The target is a bacterial amidase of the nicotinamidase family.

Target sequence: MKNKLIIVIDMLNGFAKFGPLASENVNKIIPGIYKKLSRGDDVIFIADAHSEEDLEMQIYPLHCAINSQEAEIVEELQEFVNSDNLYYKNTTNAFWELLQKRDSKNNSHIFEKYDQFELMGCCTDICVLQLALSMRTYFNKISMNKDIVVDSSLVATFDSPNHNAKEFHDFALKVMQQAGIKII

Starting minibinder sequence: GEEELFREFQSQEPNLKPQNREFFREIAREAREIFRRVGEGRATLREAKQVFFELRQAVYAYFGQFGPEHRAEEKFILKFIRLGKRVVLRRFQ

Folding the sequences together gives this model.
């Protein structure tokens, strides 16, 4: 039996409900995520939290600003959030924040405590992809043979004139699979 | 409605650790104030949402200083905030 951690990435109002980067594609995966979390696995939440000075805001409009309604975890998932399982990031890649976090009470690192990591949320080809690849290459580098899993129905990305959601979503899943991430 | 929400949660207050009981009373006081303001037409939807956001942040800050022995009580207070928000927001529909 494998110890499993679910990592929910950027399921925020600013990506699912309202704001310059909100997408109905992201809103639509919320029920499936809720059902998965209701099974009782350990879970952490990753949340964008930006200031206007973040370098990333040179290529994205300000979104999910610190202390804003956009930066809130979507209401449907709030019951799973607490003071210990919410992590903030100010880039597209949560790997840097997760790598530095240790449980102060038992001194174990989150990557050491679990055998399998299931990533879900948004966006498939950005924050999900970047974390998945970073974790996969890190585990390979330190010879930690941990499973990384992505359920293709629990990740989503947006449509825009220069960004076709289906195309980028499908390609990102292929990239992850080629890298040794389990796509289900 | 709102009176049933407060009655239900306040009836369970004696089950909380003493320091958490006092913290819950502060949360409940703030929630009751925003219910009152909304009922009097003196608060906007945005203001109500902001109050519940701030209450949730206060819970995280307060319980972030404790270990897992307080998790059930944190969950209790977060549920109060979540349900309270739903009750208040119905006034705007």
């Amino acid at each position: 039996m494998k110890n499993k951690l679910i990592i929910v990435i950027d399921m925020l109002n600013g990506f699912a409900k309202f704001g310059p980067l909100a997408s109905e594609n992201v809103n639509k995966i919320i029920p499936g995520i809720y059902k998965k979390l209701s099974r009782g696995d350990d879970v952490i939440f990753i949340a964008d939290a930006h200031s206007e000075e973040d370098l990333e805001m040179q290529i994205y409009p300000l979104h999910c600003a610190i202390n804003s309604q956009e930066a809130e975890i979507v209401e449907e998932l709030q019951e799973f959030v607490n003071s210990d399982n919410l992590y903030y990031k100010n880039t597209t890649n949560a790997f840097w924040e997760l790598l530095q976090k240790r449980d102060s009470k038992n001194n174990s690192h989150i990557f050491e405590k679990y055998d399998q990591f299931e990533l879900m949320g948004c966006c498939t080809d950005i924050c999900v992809l970047q974390l998945a690849l970073s974790m996969r290459t890190y585990f390979n580098k330190i010879s930690m043979n941990k499973d990384i899993v992505v359920d293709s129905s629990l990740v989503a990305t947006f449509d825009s004139p220069n960004h076709n959601a289906k195309e980028f979503h499908d390609f990102a899943l292929k990239v992850m699979q080629q890298a040794g991430i389990k796509i289900i | 409605g709102e009176e049933e929400l407060f009655r239900e949660f306040q009836s369970q207050e004696p089950n909380l650790k003493p320091q958490n009981r006092e913290f819950f009373r502060e949360i409940a006081r703030e929630a009751r104030e925003i219910f009152r303001r909304v009922g009097e037409g003196r608060a906007t939807l945005r203001e109500a949402k902001q109050v519940f956001f701030e209450l949730r942040q206060a819970v995280y800050a307060y319980f972030g200083q404790f270990g897992p022995e307080h998790r059930a009580e944190e969950k209790f207070i977060l549920k109060f905030i979540r349900l309270g928000k739903r009750v208040v927001l119905r006034r705007f529909q």

All structures and outcomes here are computed predictions, and none has been tested by experiment.

Variant 1. Binder R71, on helix 4, lies against target N82 and D84, with a hydrogen bond to S83 and a salt bridge to D84. Does R71→Y improve predicted recognition of the target?

Result: No, predicted recognition worsens, and the starting design remains the parent sequence. The variant has no reliable bound pose. Tyrosine lacks arginine's positive charge, so losing the pairing with target D84 is a likely cause.

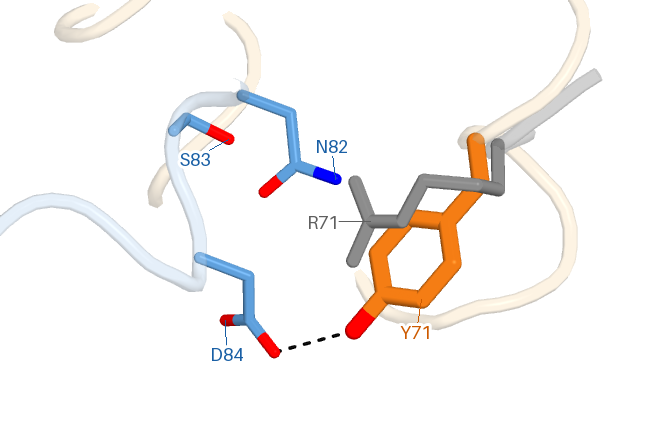
R71→Y beside target N82, S83 and D84, with the old side chain gray, the new one orange and target residues blue. Here and below, any dashes link polar atoms that lie close in one sampled model; the text counts only contacts that most of the models share.

Variant 2. Binder F53, on helix 3, rests against target N67 and E72. What is the expected binding outcome of F53→H?

Result: Binding is likely improved, and F53→H enters the parent sequence. Histidine keeps both contacts and adds a hydrogen bond to target E72. A compact, polar ring probably suits these polar neighbors better than a hydrophobic one.

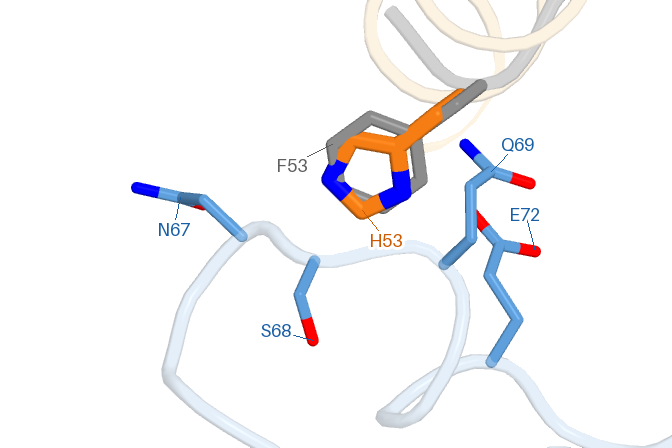
F53→H beside target N67, S68, Q69 and E72.

Variant 3. Binder E74, on helix 4, touches target N82 and S83, hydrogen bonding to both the backbone and side chain of S83. What does E74→A do to predicted affinity?

Result: It lowers predicted affinity sharply and is discarded. The binder can no longer be placed with confidence. Alanine's methyl group cannot accept hydrogen bonds, which probably removes an anchor on this target loop.

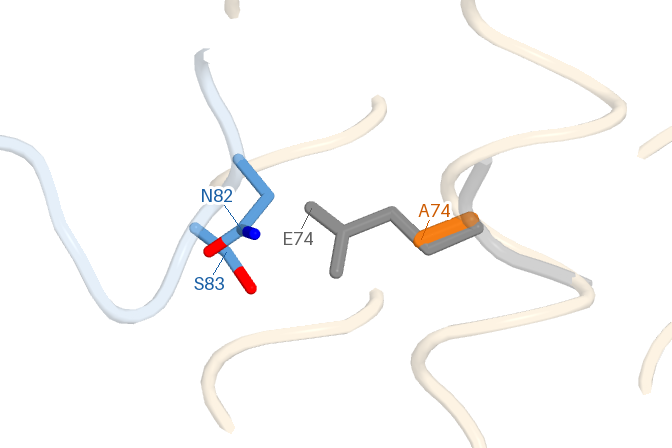
E74→A, laid onto the earlier design's pose, beside target N82 and S83.

Variant 4. Binder Y60, on helix 3, sits against target N82, S83 and L86. With Y60→R, would the binder be expected to hold the target more firmly?

Result: No, the modelled hold is far weaker, so Y60 stays. No dependable pose emerges. A flexible, charged chain is presumably a poor replacement for a broad ring next to the target's hydrophobic L86.

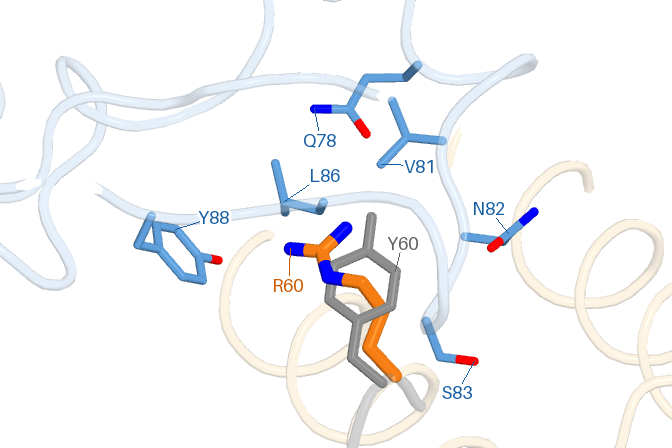
Y60→R beside target Q78, V81, N82, S83, L86 and Y88.

Variant 5. Binder R56, on helix 3, forms a salt bridge with target E72 and both touches and hydrogen bonds to Q78. Binder R82, on helix 4, leans on target E79. Do R56→T and R82→N together help or harm predicted binding?

Result: They harm predicted binding greatly, and neither is kept. The bound arrangement is uncertain. Removing two long, positive side chains from an acidic surface is a plausible cause, but their separate effects cannot be told apart.

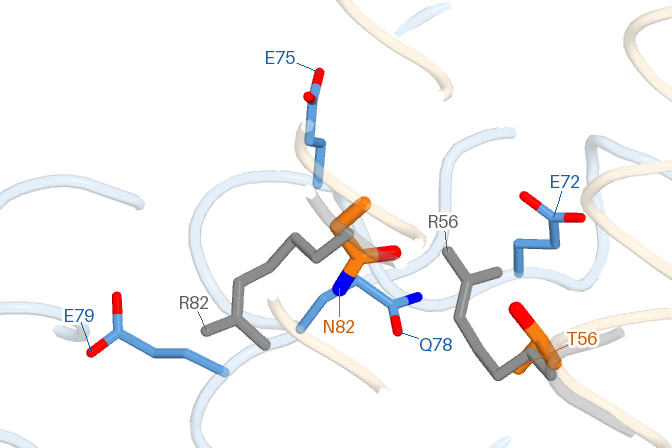
R56→T and R82→N beside target E72, E75, Q78 and E79.

Variant 6. Binder G67 lies in a loop and makes no lasting contact with the target. Does G67→S improve predicted recognition?

Result: No; predicted recognition is essentially unaffected, and the parent sequence keeps glycine. Serine does not engage the target either, which may be why the substitution matters so little.

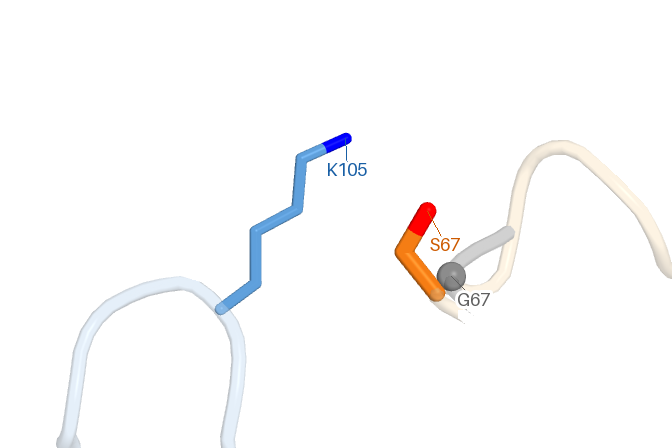
G67→S, shown with target K105.

Variant 7. Binder R46, on helix 3, has no consistent partner on the target. What is the expected binding outcome of R46→E?

Result: Binding is likely improved, and R46→E joins F53→H in the parent sequence. The glutamate only grazes target Q69, so direct contacts do not explain the gain. Reversing the charge might instead ease repulsion among the binder's own nearby positive residues.

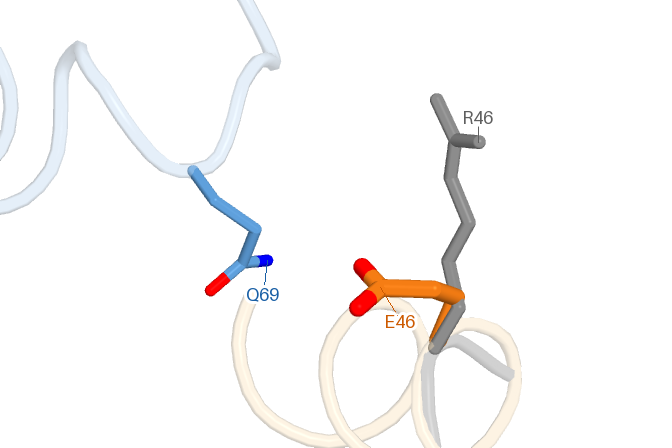
R46→E beside target Q69.

Variant 8. Binder R56 pairs with the charge of target E72 and lies along Q78, to which it hydrogen bonds. What does R56→K do to predicted affinity?

Result: It lowers predicted affinity, so arginine stays. Lysine makes the same kinds of contact, while the salt bridge to target E75 passes from binder K85 to R86. The contacts offer no clear cause, though arginine's broad guanidinium group may span target E72 and Q78 with better geometry.

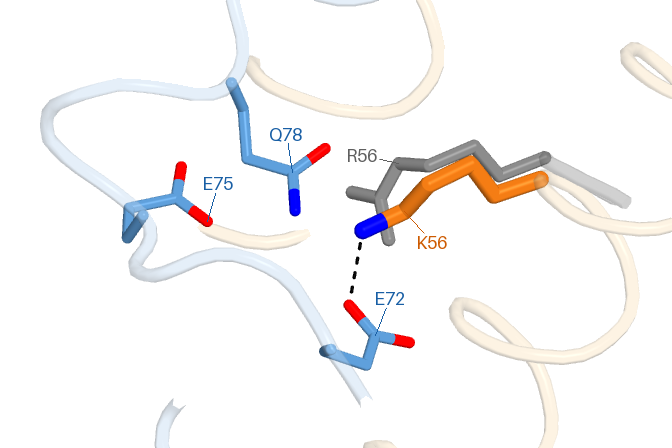
R56→K beside target E72, E75 and Q78.

Variant 9. Binder L89, on helix 4, makes no regular contact with the target. With L89→K, would the binder be expected to hold on more firmly?

Result: No, the modelled hold is about as firm as before, and the parent sequence stands. Binder K89 and R86 gain salt bridges to target E75, binder K85 switches from target E75 to E72, and binder R82 meets target Q78. Binder L78 loses touch with target N82. These gains and losses may roughly cancel.

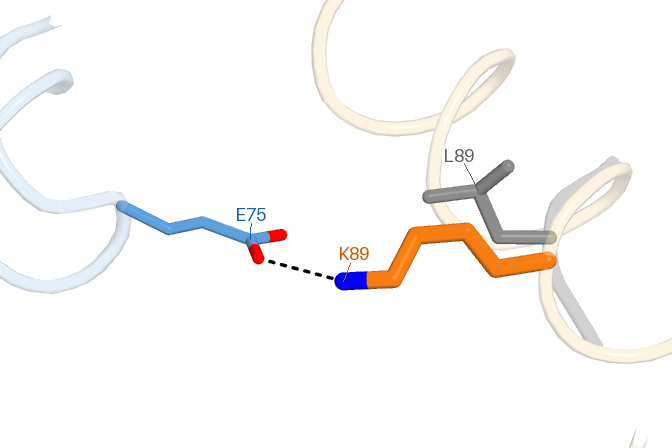
L89→K beside target E75.

Variant 10. Binder E73 and L89 both sit on helix 4 without steadily engaging the target. Do E73→D and L89→K together help or harm predicted binding?

Result: Neither, really; predicted binding is about level, and the pair is not adopted. Binder D73 finds no partner, while K89 and R86 again bridge to target E75. Binder K85 leaves target E75 for Q69 and E72, and binder L78 again parts from target N82. Shortening the acid at position 73 appears to add nothing.

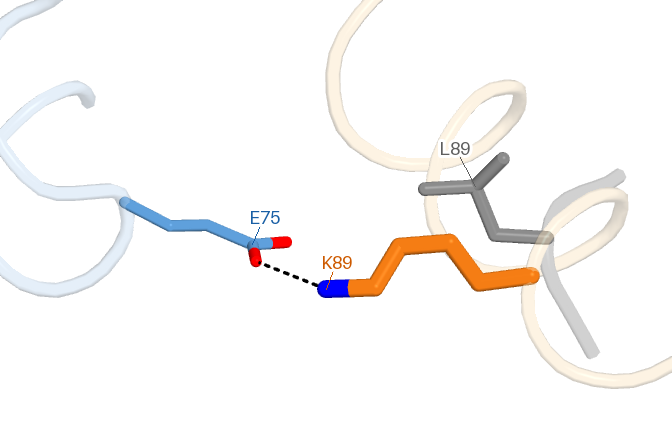
L89→K in variant 10, beside target E75.

Variant 11. Binder V59, on helix 3, has no persistent target contact, and neither does L89. Do V59→A and L89→K together improve predicted recognition?

Result: Yes, predicted recognition improves, and both enter the parent sequence. Binder A59 still has no steady partner, and K89 only brushes target E75. Binder H53 gains a hydrogen bond to target N67, and binder K85 trades target E75 for a hydrogen bond to Q69 and a salt bridge to E72. Binder L78 loses its contact with target N82.

Since L89→K alone is neutral, V59→A appears to make the difference, at least alongside K89. The smaller side chain may let the helices settle differently against the target.

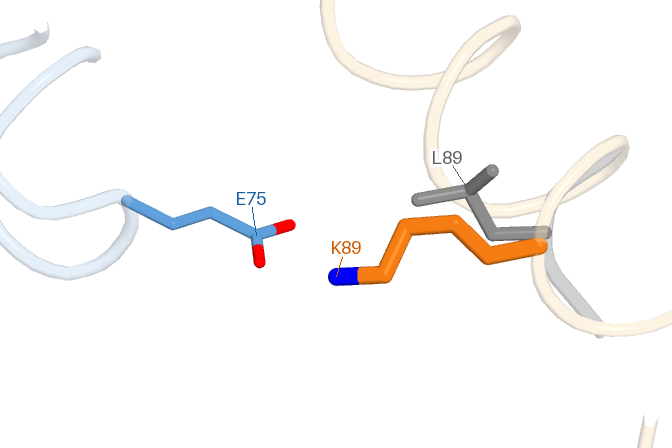
L89→K in variant 11, beside target E75.

Variant 12. Binder H53 now nestles against target N67 and E72 and hydrogen bonds to both. What is the expected binding outcome of H53→Y?

Result: Binding is likely impaired, so histidine stays. Tyrosine touches both residues and bonds to the backbone and side chain of target N67, but has no hydrogen bond to E72. Binder Q50 also loses its bond to the target N67 backbone, and binder Q57 its bond to target Y88. The larger ring probably disturbs the seating of helix 3.

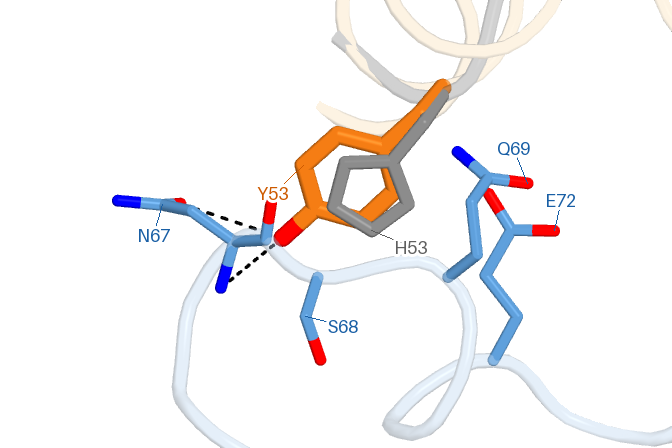
H53→Y beside target N67, S68, Q69 and E72.

Variant 13. Binder E74 touches target N82 and hydrogen bonds to the backbone and side chain of S83. What does E74→H do to predicted affinity?

Result: Predicted affinity falls steeply, and E74 is retained. No trustworthy pose is found. Both histidine and alanine fare badly here, suggesting that the target loop needs the reach and hydrogen bond acceptors of glutamate, and that polarity alone is insufficient.

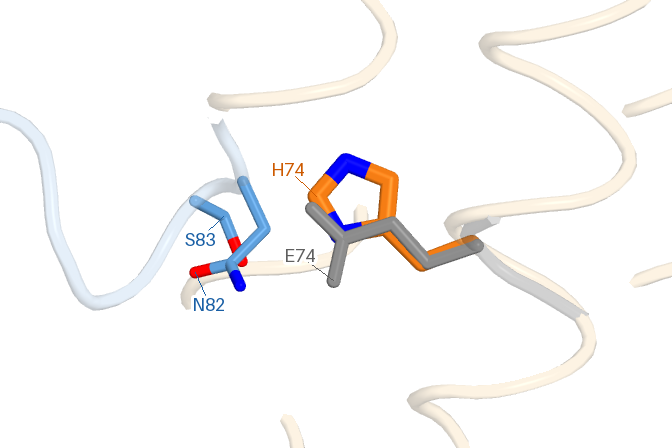
E74→H, laid onto the earlier design's pose, beside target N82 and S83.

Variant 14. The ring of binder H53 contacts and hydrogen bonds to target N67 and E72. With H53→R, would the binder be expected to hold the target more firmly?

Result: No, it is predicted to hold far less firmly, and the substitution is dropped. Arginine touches both residues, bonds to target N67 and forms a salt bridge with E72. However, binder Q50 and Q57 lose the same bonds as with tyrosine, and binder K85 loses its bridge to target E72. The longer side chain seems to gain its salt bridge at its neighbors' expense.

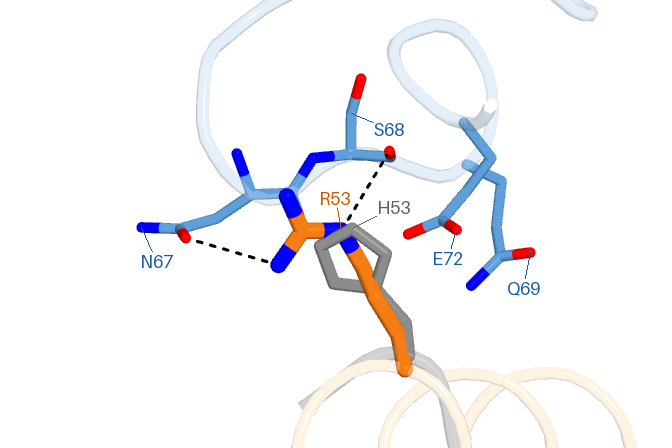
H53→R beside target N67, S68, Q69 and E72.

Variant 15. Binder Y60 lies across target V81, N82, S83 and L86. Does Y60→F help or harm predicted binding?

Result: It harms predicted binding, and tyrosine stays. Phenylalanine touches the same residues, so the contacts leave the loss unexplained. Tyrosine's hydroxyl may better suit the polar edge of this patch.

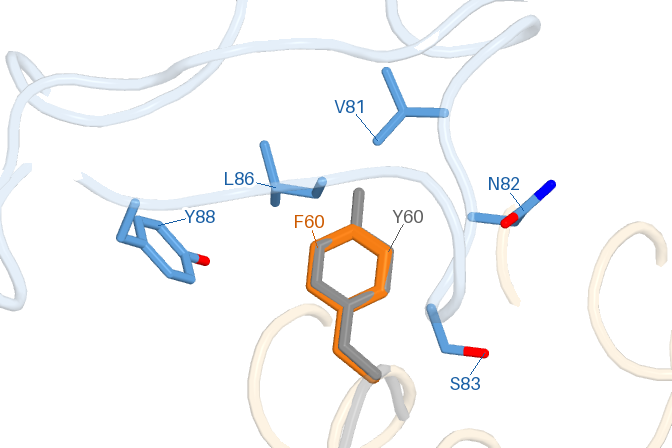
Y60→F beside target V81, N82, S83, L86 and Y88.

The best design overall is variant 11, which carries R46→E, F53→H, V59→A and L89→K. It is predicted to bind far better than the start, with a confidently modelled interface.

Final sequence: GEEELFREFQSQEPNLKPQNREFFREIAREAREIFRRVGEGRATLEEAKQVFHELRQAAYAYFGQFGPEHRAEEKFILKFIRLGKRVVKRRFQ

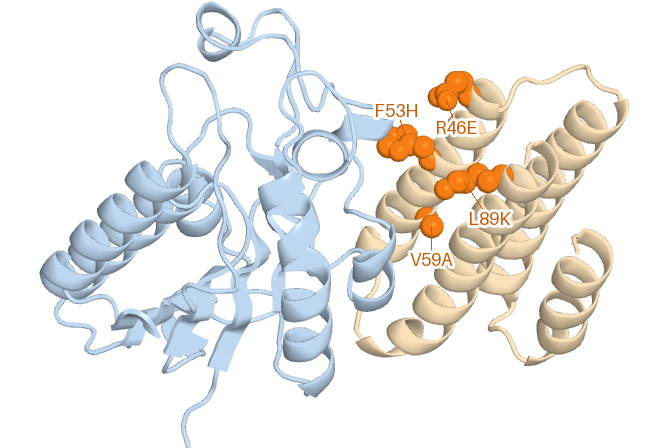
The whole final complex, with the target pale blue, the binder pale orange and the side chains that differ from the start as orange spheres.

The predictions favor a binder whose helices 3 and 4 engage two neighboring regions of this target. Around target N67, Q69 and the acidic stretch from E72 to E79, they favor a compact hydrogen bonding histidine at binder position 53 and arginine at 56. Binder K49 and Q50 add polar contacts with target Q69 and N67, while the positive binder residues R82, K85 and R86 meet target E79, E72 and E75, respectively.

Around target V81 to Y88, they favor tyrosine at binder position 60 for packing, glutamate at 74 to hydrogen bond with target S83, and arginine at 71 to pair with target D84. Binder Q57 adds a bond to target Y88. Outside the main contacts, they prefer binder E46, and A59 together with K89, for less certain reasons.

The predictions argue against longer or bulkier side chains at binder position 53, against removing the charges at 71 and 74 or the ring at 60, and against giving up R56 and R82 together. Even the conservative R56→K and Y60→F carry a predicted cost, and an added salt bridge need not help when it displaces existing contacts.